Tuning a minibinder against a LysR substrate-binding domain

The target, a LysR substrate-binding domain-containing protein from unclassified Roseateles: MFPSARRRGVIRRWVASRLGLRLLAKPAPSRHNALAYIAGHHGLAAKGLIEAIPDSGGLEALCLQALGLGLRSRVVRLEAGSLNRLQLPCLVQHEQLGWMPLVAVHEAHVTVQHPLQGRVSLPRDAWAMAFMGLALEFRPAP

The starting design, an 88-residue minibinder: SEIERIIELTVNLILEVEEIVKKEGLNDLIIRLYIDKNGNGYLQVKDKILKFIPASPSSAIIIAMTVAEFMREKKGITIKDFEIIFLQ

In silico complex, binder last:
């Protein structure tokens, strides 16, 4: 009996720590523009974005907003750092700049819709330093 | 509190997913989170559906992602796919 309470306590502490980090995450400053880009790619209107989605987390808000535009979301974790597996365009999370569209992946460079600079190509090494290992792929909802 | 609720739901789901993984001998998972119009969450893992009642759709997503992160980081399970589906 008591060892299972200890197991639960260990898990609870890990969860509490992980949620503390997640709740400190800031909303992406160009989130609307990123979704509008993806919606445009699929021939969907960017108008009618879901309102009243809390700003406390970037990923959950993105998924709900994408659904409001008619897009079904898939979360992708890049364990080996392989960007070539991603269906493009998608959204990728930058450590400091938040979520932005990934437009192209080449051997030495990636092309993104940068929130401040627009369409730019960045060296893979420079991108890897800031990449959070998370992407969102989208497809039209049924 | 809302944070305490999120922690407890996440811990409960982790324990249930751990049991499924052990019993089935799994080394990878496909996870789907369904959220219905009433705000109920349904976490599908293999052929099992685990119901939970989060405070909001946003908290349901946070809970499911944290479960997936735990399984990957602490149990070495490959998360092959993670999808969020809003039931209409």

The target site combined greasy helical residues, such as Ile11, Trp14 and Val15, with many arginines and a strand running from Arg72 to Arg77. The binder met it with two helices and its own last strand. No experimental measurements were used; all structures and binding effects are computational predictions.

Each variant was made by editing the template, meaning the best binder so far, which at first was the starting design.

The aspartate 81 to tyrosine variant was predicted to bind about as well as the template. This loop residue gave up a salt bridge to target Arg74 and instead lay against both that arginine and target Val76, while the pose shifted. The added packing may have paid for the lost charge pair.

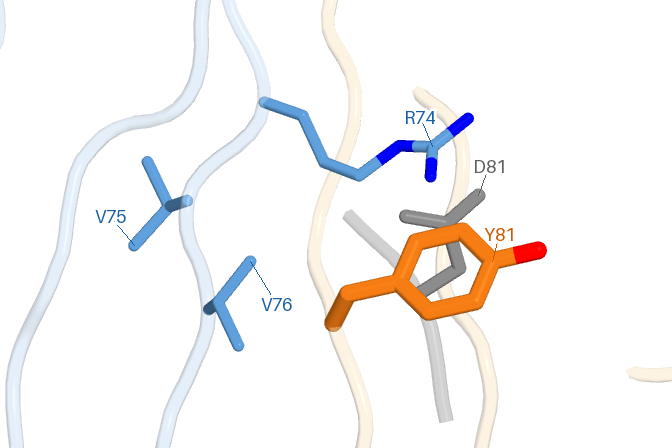
Aspartate 81 to tyrosine, with the old side chain gray, the new one orange and target Arg74, Val75 and Val76 blue. Only one of the repeated predictions is pictured each time, with dashes for its possible hydrogen bonds; the description keeps to bonds found in a majority of the models.

My read on asparagine 12 to aspartate with glutamate 73 to aspartate was no real difference in predicted affinity. On the binder's first helix, Asp12 turned a hydrogen bond with target Arg8 into a salt bridge. On the second, the shorter Asp73 lost the bridge to target Arg18, so the effects perhaps cancelled.

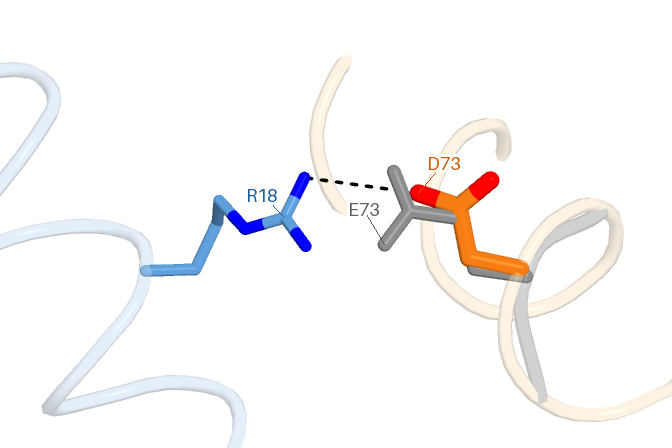
Glutamate 73 to aspartate near target Arg18, with the old binder laid onto the new pose.

Next came isoleucine 61 to valine and isoleucine 62 to phenylalanine, and computed affinity was maintained. Both second-helix positions still touched target Glu60, and the ring also reached target Arg18, Leu19 and Arg22. Binder Ile6 lost its contact with that leucine as binder Ile3 picked it up. The wider footprint brought no evident benefit.

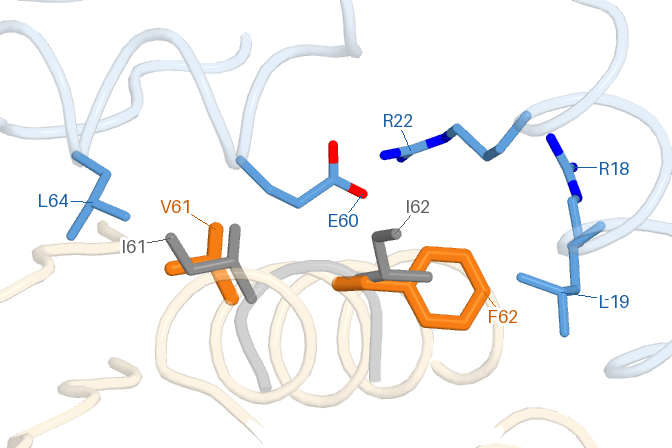
Isoleucine 62 to phenylalanine and isoleucine 61 to valine, with target Arg18, Leu19, Arg22, Glu60 and Leu64.

With valine 11 to leucine, isoleucine 61 to glutamate and threonine 66 to tyrosine, the complex was expected to be less stable. No reliable pose emerged, leaving only the old contacts as clues. Binder Val11 had nestled among target Arg8, Ile11, Arg12 and Val15, where leucine might not fit. The new glutamate could also have repelled target Glu60, or the tyrosine crowded the helices.

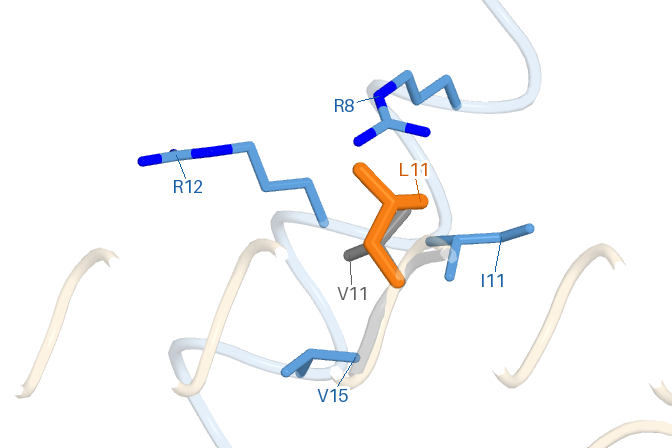
Valine 11 to leucine, laid onto the earlier pose, among target Arg8, Ile11, Arg12 and Val15.

The binder bearing lysine 74 to valine was predicted to stick as well as the template. Either side chain rested on target Trp14 from the second helix, which suggested that this contact needed some hydrocarbon surface and had little use for the charge.

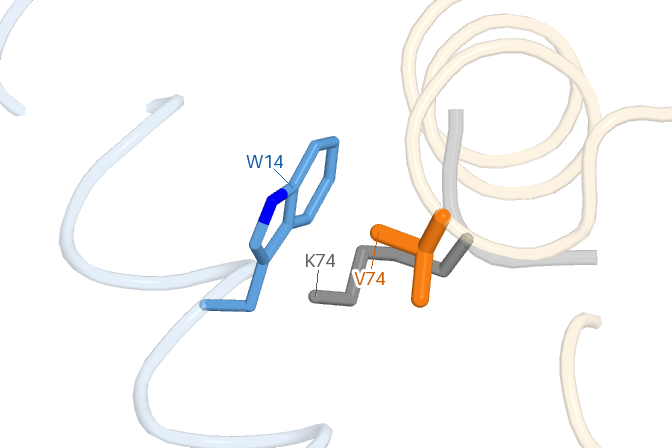
Lysine 74 to valine beside target Trp14.

A variant combining isoleucine 14 to valine, aspartate 81 to tyrosine and phenylalanine 82 to valine showed far stronger predicted binding and became the template. Binder Val14 still touched target Ile11, and Tyr81 packed against and hydrogen-bonded to target Arg74. In the binder's last strand, Val82 kept the backbone hydrogen bond to target Val75 but gave up the ring's packing there. Binder Met65 now reached that valine, and binder Ile61 reached target Leu64.

Removing the ring may have let the surfaces settle together. The tyrosine alone had made no difference, but no single edit could be credited here.

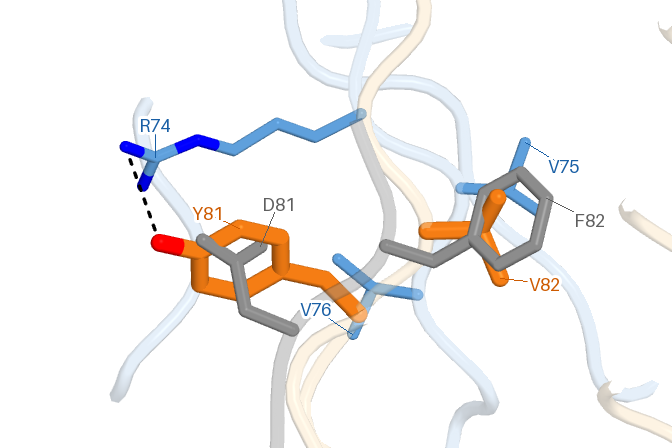
Phenylalanine 82 to valine and aspartate 81 to tyrosine, with target Arg74, Val75 and Val76.

The isoleucine 62 to asparagine variant was predicted to bind less avidly than this new template. Asparagine hydrogen-bonded to target Glu60 but no longer packed against target Arg22, and new contacts from binder Thr66 did not make up the difference. A polar amide must shed water to enter an interface, which may explain why it fared poorly where phenylalanine had been tolerated.

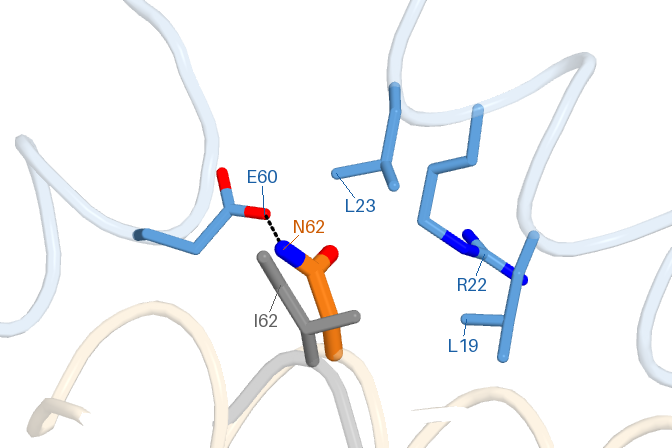
Isoleucine 62 to asparagine, with target Leu19, Arg22, Leu23 and Glu60.

For methionine 65 to tyrosine, lysine 75 to arginine and glutamate 83 to aspartate, my read of the prediction was no real change in affinity. The tyrosine spread from target Val75 onto Arg22, Leu59 and Leu134 and hydrogen-bonded to target Arg77. Binder Asp83 kept the salt bridges to target Arg72 and Arg74, and position 75 no longer put a positive charge near target Arg7. These attractive contacts did not explain the flat result.

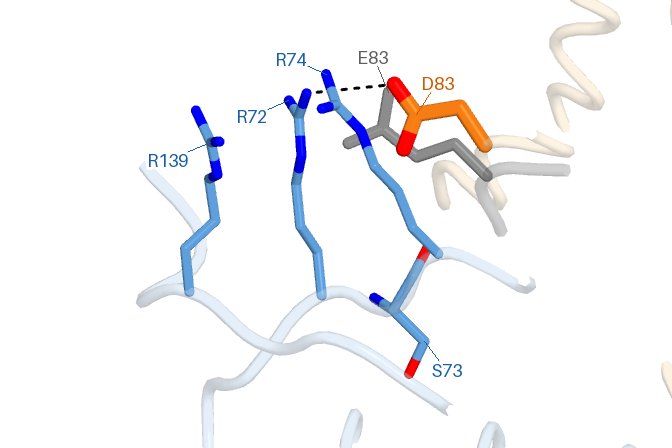
Glutamate 83 to aspartate, with target Arg72, Ser73, Arg74 and Arg139.

Asparagine 12 to tyrosine and valine 14 to methionine followed, and computed affinity worsened sharply. The tyrosine lost the hydrogen bond to target Arg8 and found no lasting partner, while binder Glu8 lost its bridge to the same arginine. Methionine extended past target Ile11 to Trp14 and Val15. Crowding there, the loosened hold on the arginine, or both could have been responsible.

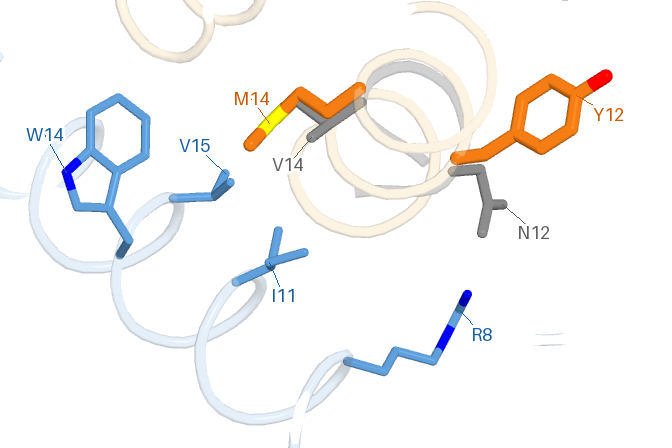
Valine 14 to methionine and asparagine 12 to tyrosine, with target Arg8, Ile11, Trp14 and Val15.

Once the binder acquired glutamate 18 to lysine and valine 82 to isoleucine, the modelled complex was less stable. The first-helix lysine replaced a salt bridge to target Arg7 with a meeting of positive charges. Isoleucine kept the backbone bond to target Val75 and added packing. Repulsion seemed the simpler explanation, though extra bulk on the strand could also have hurt.

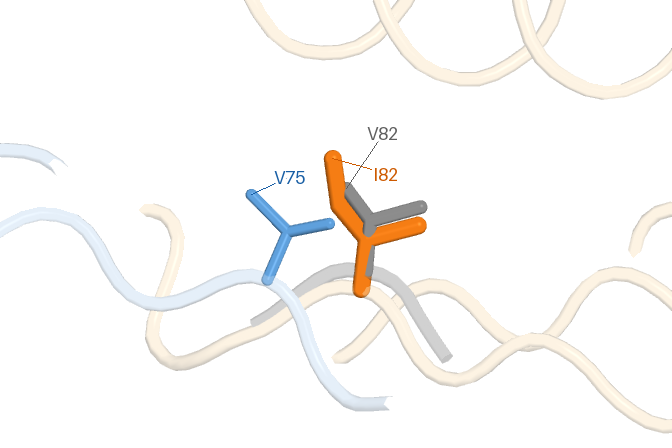
Valine 82 to isoleucine beside target Val75.

The binder carrying leucine 15 to glutamine was expected to hold the target as well as the template did. This first-helix leucine had touched target Pro3, Arg8 and Ile11. Glutamine kept only the arginine but added a hydrogen bond to it, apparently a fair exchange.

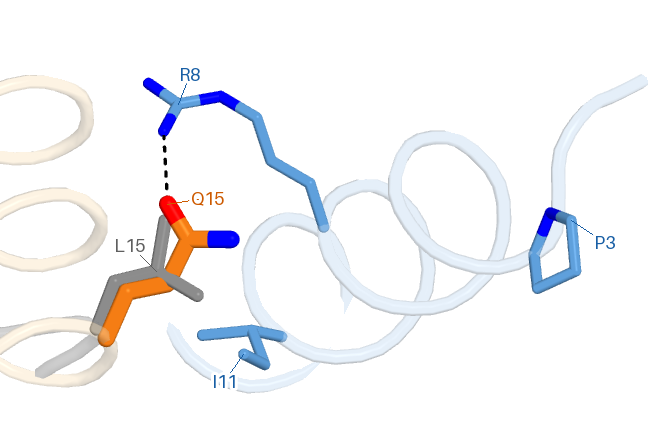
Leucine 15 to glutamine, with target Pro3, Arg8 and Ile11.

The asparagine 12 to glycine variant showed predicted binding on par with the template. Without a side chain, the position lost its hydrogen bond to target Arg8, so that bond looked dispensable. The earlier loss with binder Tyr12 and Met14 therefore more plausibly came from what those larger residues introduced.

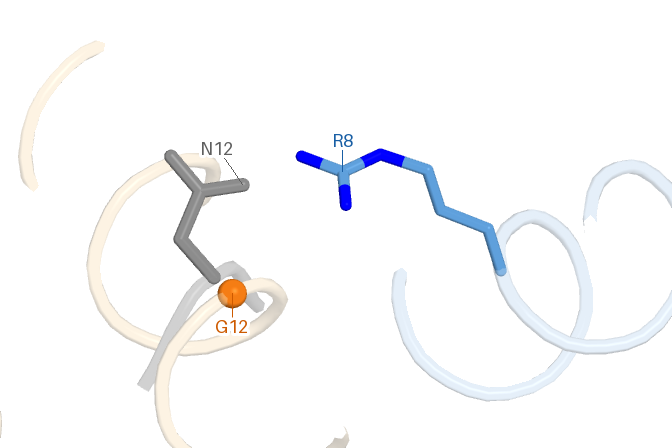
Asparagine 12 to glycine beside target Arg8.

A variant with glutamate 8 to aspartate, asparagine 12 to aspartate and tyrosine 81 to aspartate was predicted to bind far less avidly. It could not be placed on the target with confidence. Binder Glu8 had bridged to target Arg8 and Arg12, Asn12 had bonded to the former, and Tyr81 had held target Arg74. The cause stayed unclear, but extra negative charge was evidently no sure route to an arginine-rich surface.

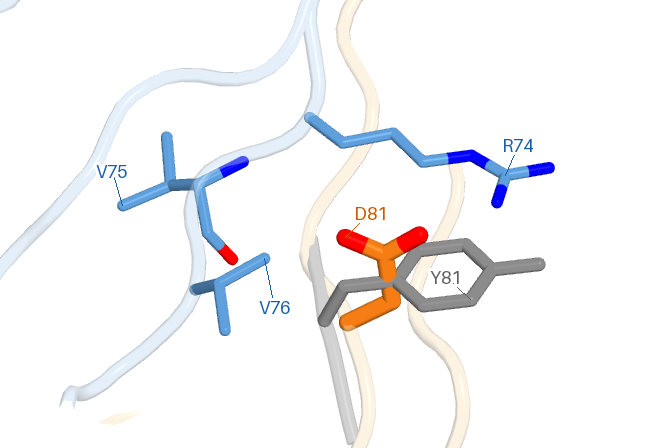
Tyrosine 81 to aspartate, laid onto the earlier pose, with target Arg74, Val75 and Val76.

I read glutamate 8 to tyrosine with glutamate 69 to aspartate as making no real difference to predicted affinity. Binder position 8 lost its salt bridges and had no consistent contact left, suggesting they were not essential. On the second helix, binder Asp69 kept target Arg18 and swapped target Arg22 for Arg77, so the acid still had partners.

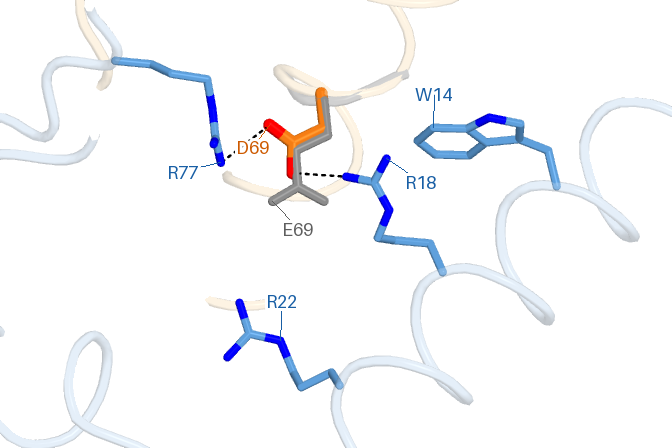
Glutamate 69 to aspartate, with target Trp14, Arg18, Arg22 and Arg77.

Then came isoleucine 7 to valine and glutamate 83 to aspartate. Computed affinity improved, and both edits entered the template. On the first helix, binder Val7 still lay against target Arg12, Val15 and Ala16, while on the strand Asp83 still bridged to target Arg72 and Arg74. Binder Arg32 was no longer close to target Arg74, possibly easing repulsion, but binder Tyr81 lost its hydrogen bond and Glu69 its bridge to target Arg22. The contacts did not clearly explain the gain or single out either edit.

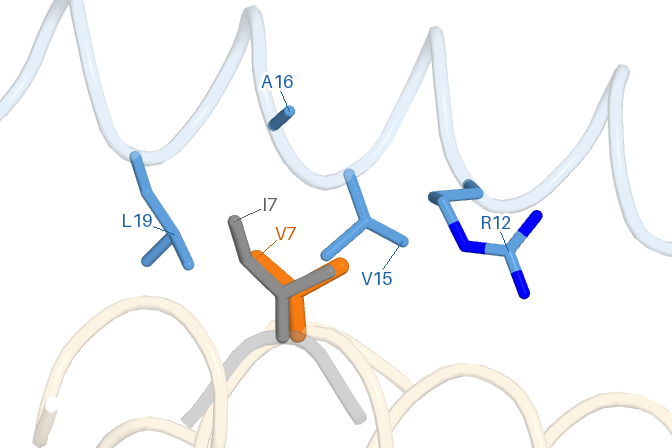
Isoleucine 7 to valine, with target Arg12, Val15, Ala16 and Leu19.

With phenylalanine 86 to leucine, the complex was expected to be more stable, and this edit was carried forward too. The ring on the binder's last strand had leaned on target Leu64 and Leu67, whereas leucine only grazed the latter. Meanwhile binder Ile61 gained target Cys63, and binder Met65 gained target Leu59. The smaller side chain may have allowed the second helix to seat more closely.

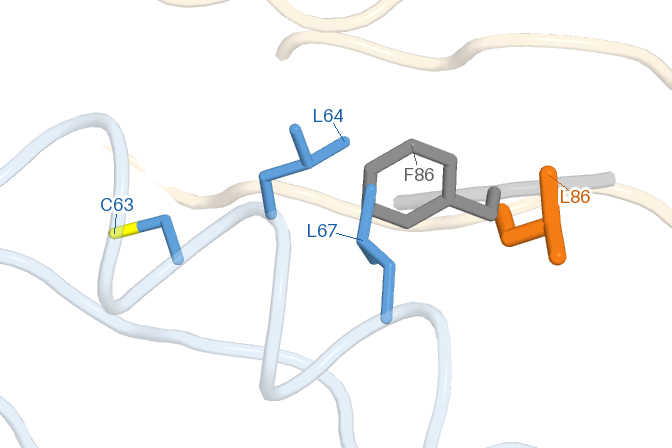
Phenylalanine 86 to leucine, with target Cys63, Leu64 and Leu67.

The binder bearing glutamate 8 to aspartate, glutamate 69 to aspartate and isoleucine 84 to threonine was predicted to stick far worse than the template. It yielded no trustworthy pose. Beforehand, binder Glu8 had hardly reached the target, and Glu69 had bridged to target Arg18 and Arg22. Binder Ile84 had covered target Cys63 and Leu67 while its backbone paired with target Ser73. A polar threonine in that greasy spot was a reasonable suspect, though never tested alone.

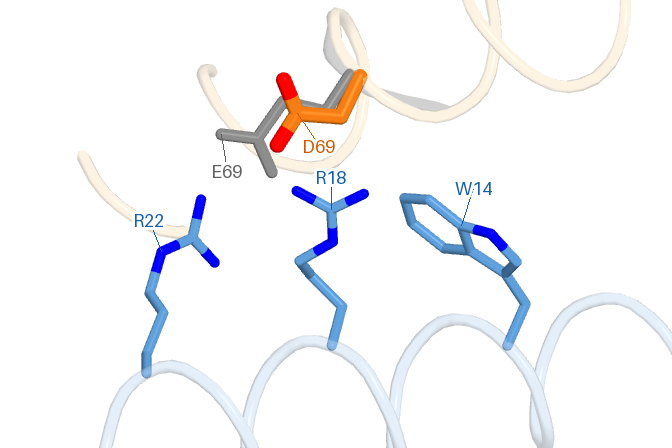
Glutamate 69 to aspartate, laid onto the earlier pose, with target Trp14, Arg18 and Arg22.

The variant with valine 7 to threonine, glutamate 8 to aspartate and glutamate 18 to aspartate showed modelled binding on par with the template. Threonine, similar in shape to valine, kept target Arg12 and Val15 but lost Ala16. Binder Asp8 bridged to target Arg12, and binder Asp18 retained target Arg7. Aspartate at position 8 was thus unlikely to account for the earlier losses by itself.

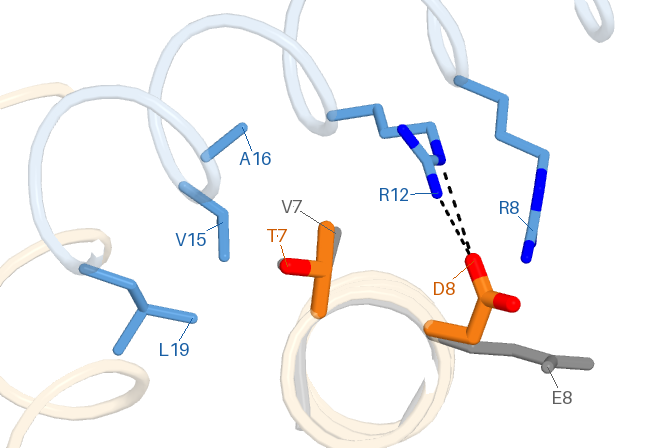
Valine 7 to threonine and glutamate 8 to aspartate, with target Arg8, Arg12, Val15, Ala16 and Leu19.

The leucine 15 to phenylalanine and arginine 72 to glutamate variant was predicted to bind about as well as the template. The ring added target Pro3 to the existing contacts with Arg8 and Ile11. On the second helix, binder Glu72 turned a like-charge encounter with target Arg77 into a salt bridge. Water may have screened that pair enough to make it worth little.

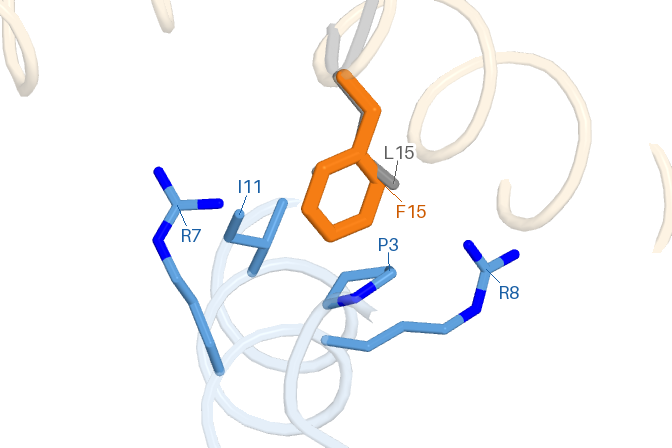
Leucine 15 to phenylalanine, with target Pro3, Arg7, Arg8 and Ile11.

The best design overall differed from the start by Val7, Val14, Tyr81, Val82, Asp83 and Leu86. It had a confidently modelled interface and was predicted to bind far better than the starting design.

Its sequence: SEIERIVELTVNLVLEVEEIVKKEGLNDLIIRLYIDKNGNGYLQVKDKILKFIPASPSSAIIIAMTVAEFMREKKGITIKYVDIILLQ

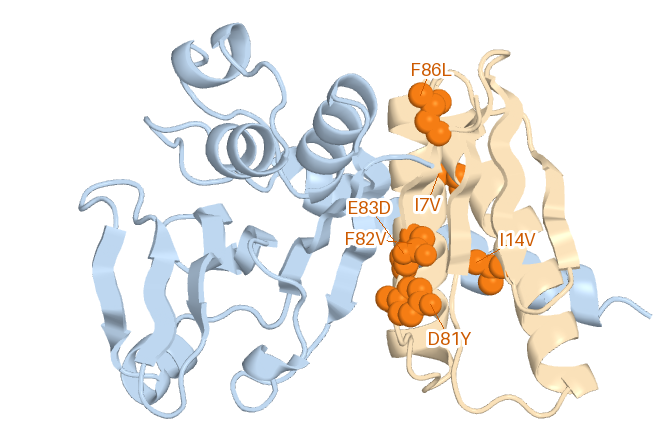
The whole final complex, with the target pale blue, the binder pale orange and the side chains that differ from the start as orange spheres.

The predictions favored compact hydrophobic side chains against this target's helices. On the binder's first helix, valines at 7, 11 and 14 covered the patch around target Ile11 and Val15. On the second, Ile61, Ile62 and Met65 met the target's Leu59 to Leu64 stretch, and the unedited Phe70 lay on target Ile11 and Trp14. The binder's last strand paired through the backbones of Val82 and Ile84 with target Val75 and Ser73, next to Tyr81 resting on target Arg74. Leucine over phenylalanine at 86 was the only gain traced to a single edit.

Around that core, the favored design placed acids opposite target arginines: binder position 18 at Arg7, 69 at Arg18 and Arg22, and 83 at Arg72 and Arg74. Further salt bridges or broader contacts did not reliably help, and binder positions 15 and 74 were forgiving. The predictions argued against asparagine at 62 and, less certainly because the edits came in groups, against a positive charge at 18, an acid at 61, a polar residue at 84, and added bulk at 11, 12, 14, 66 or 82.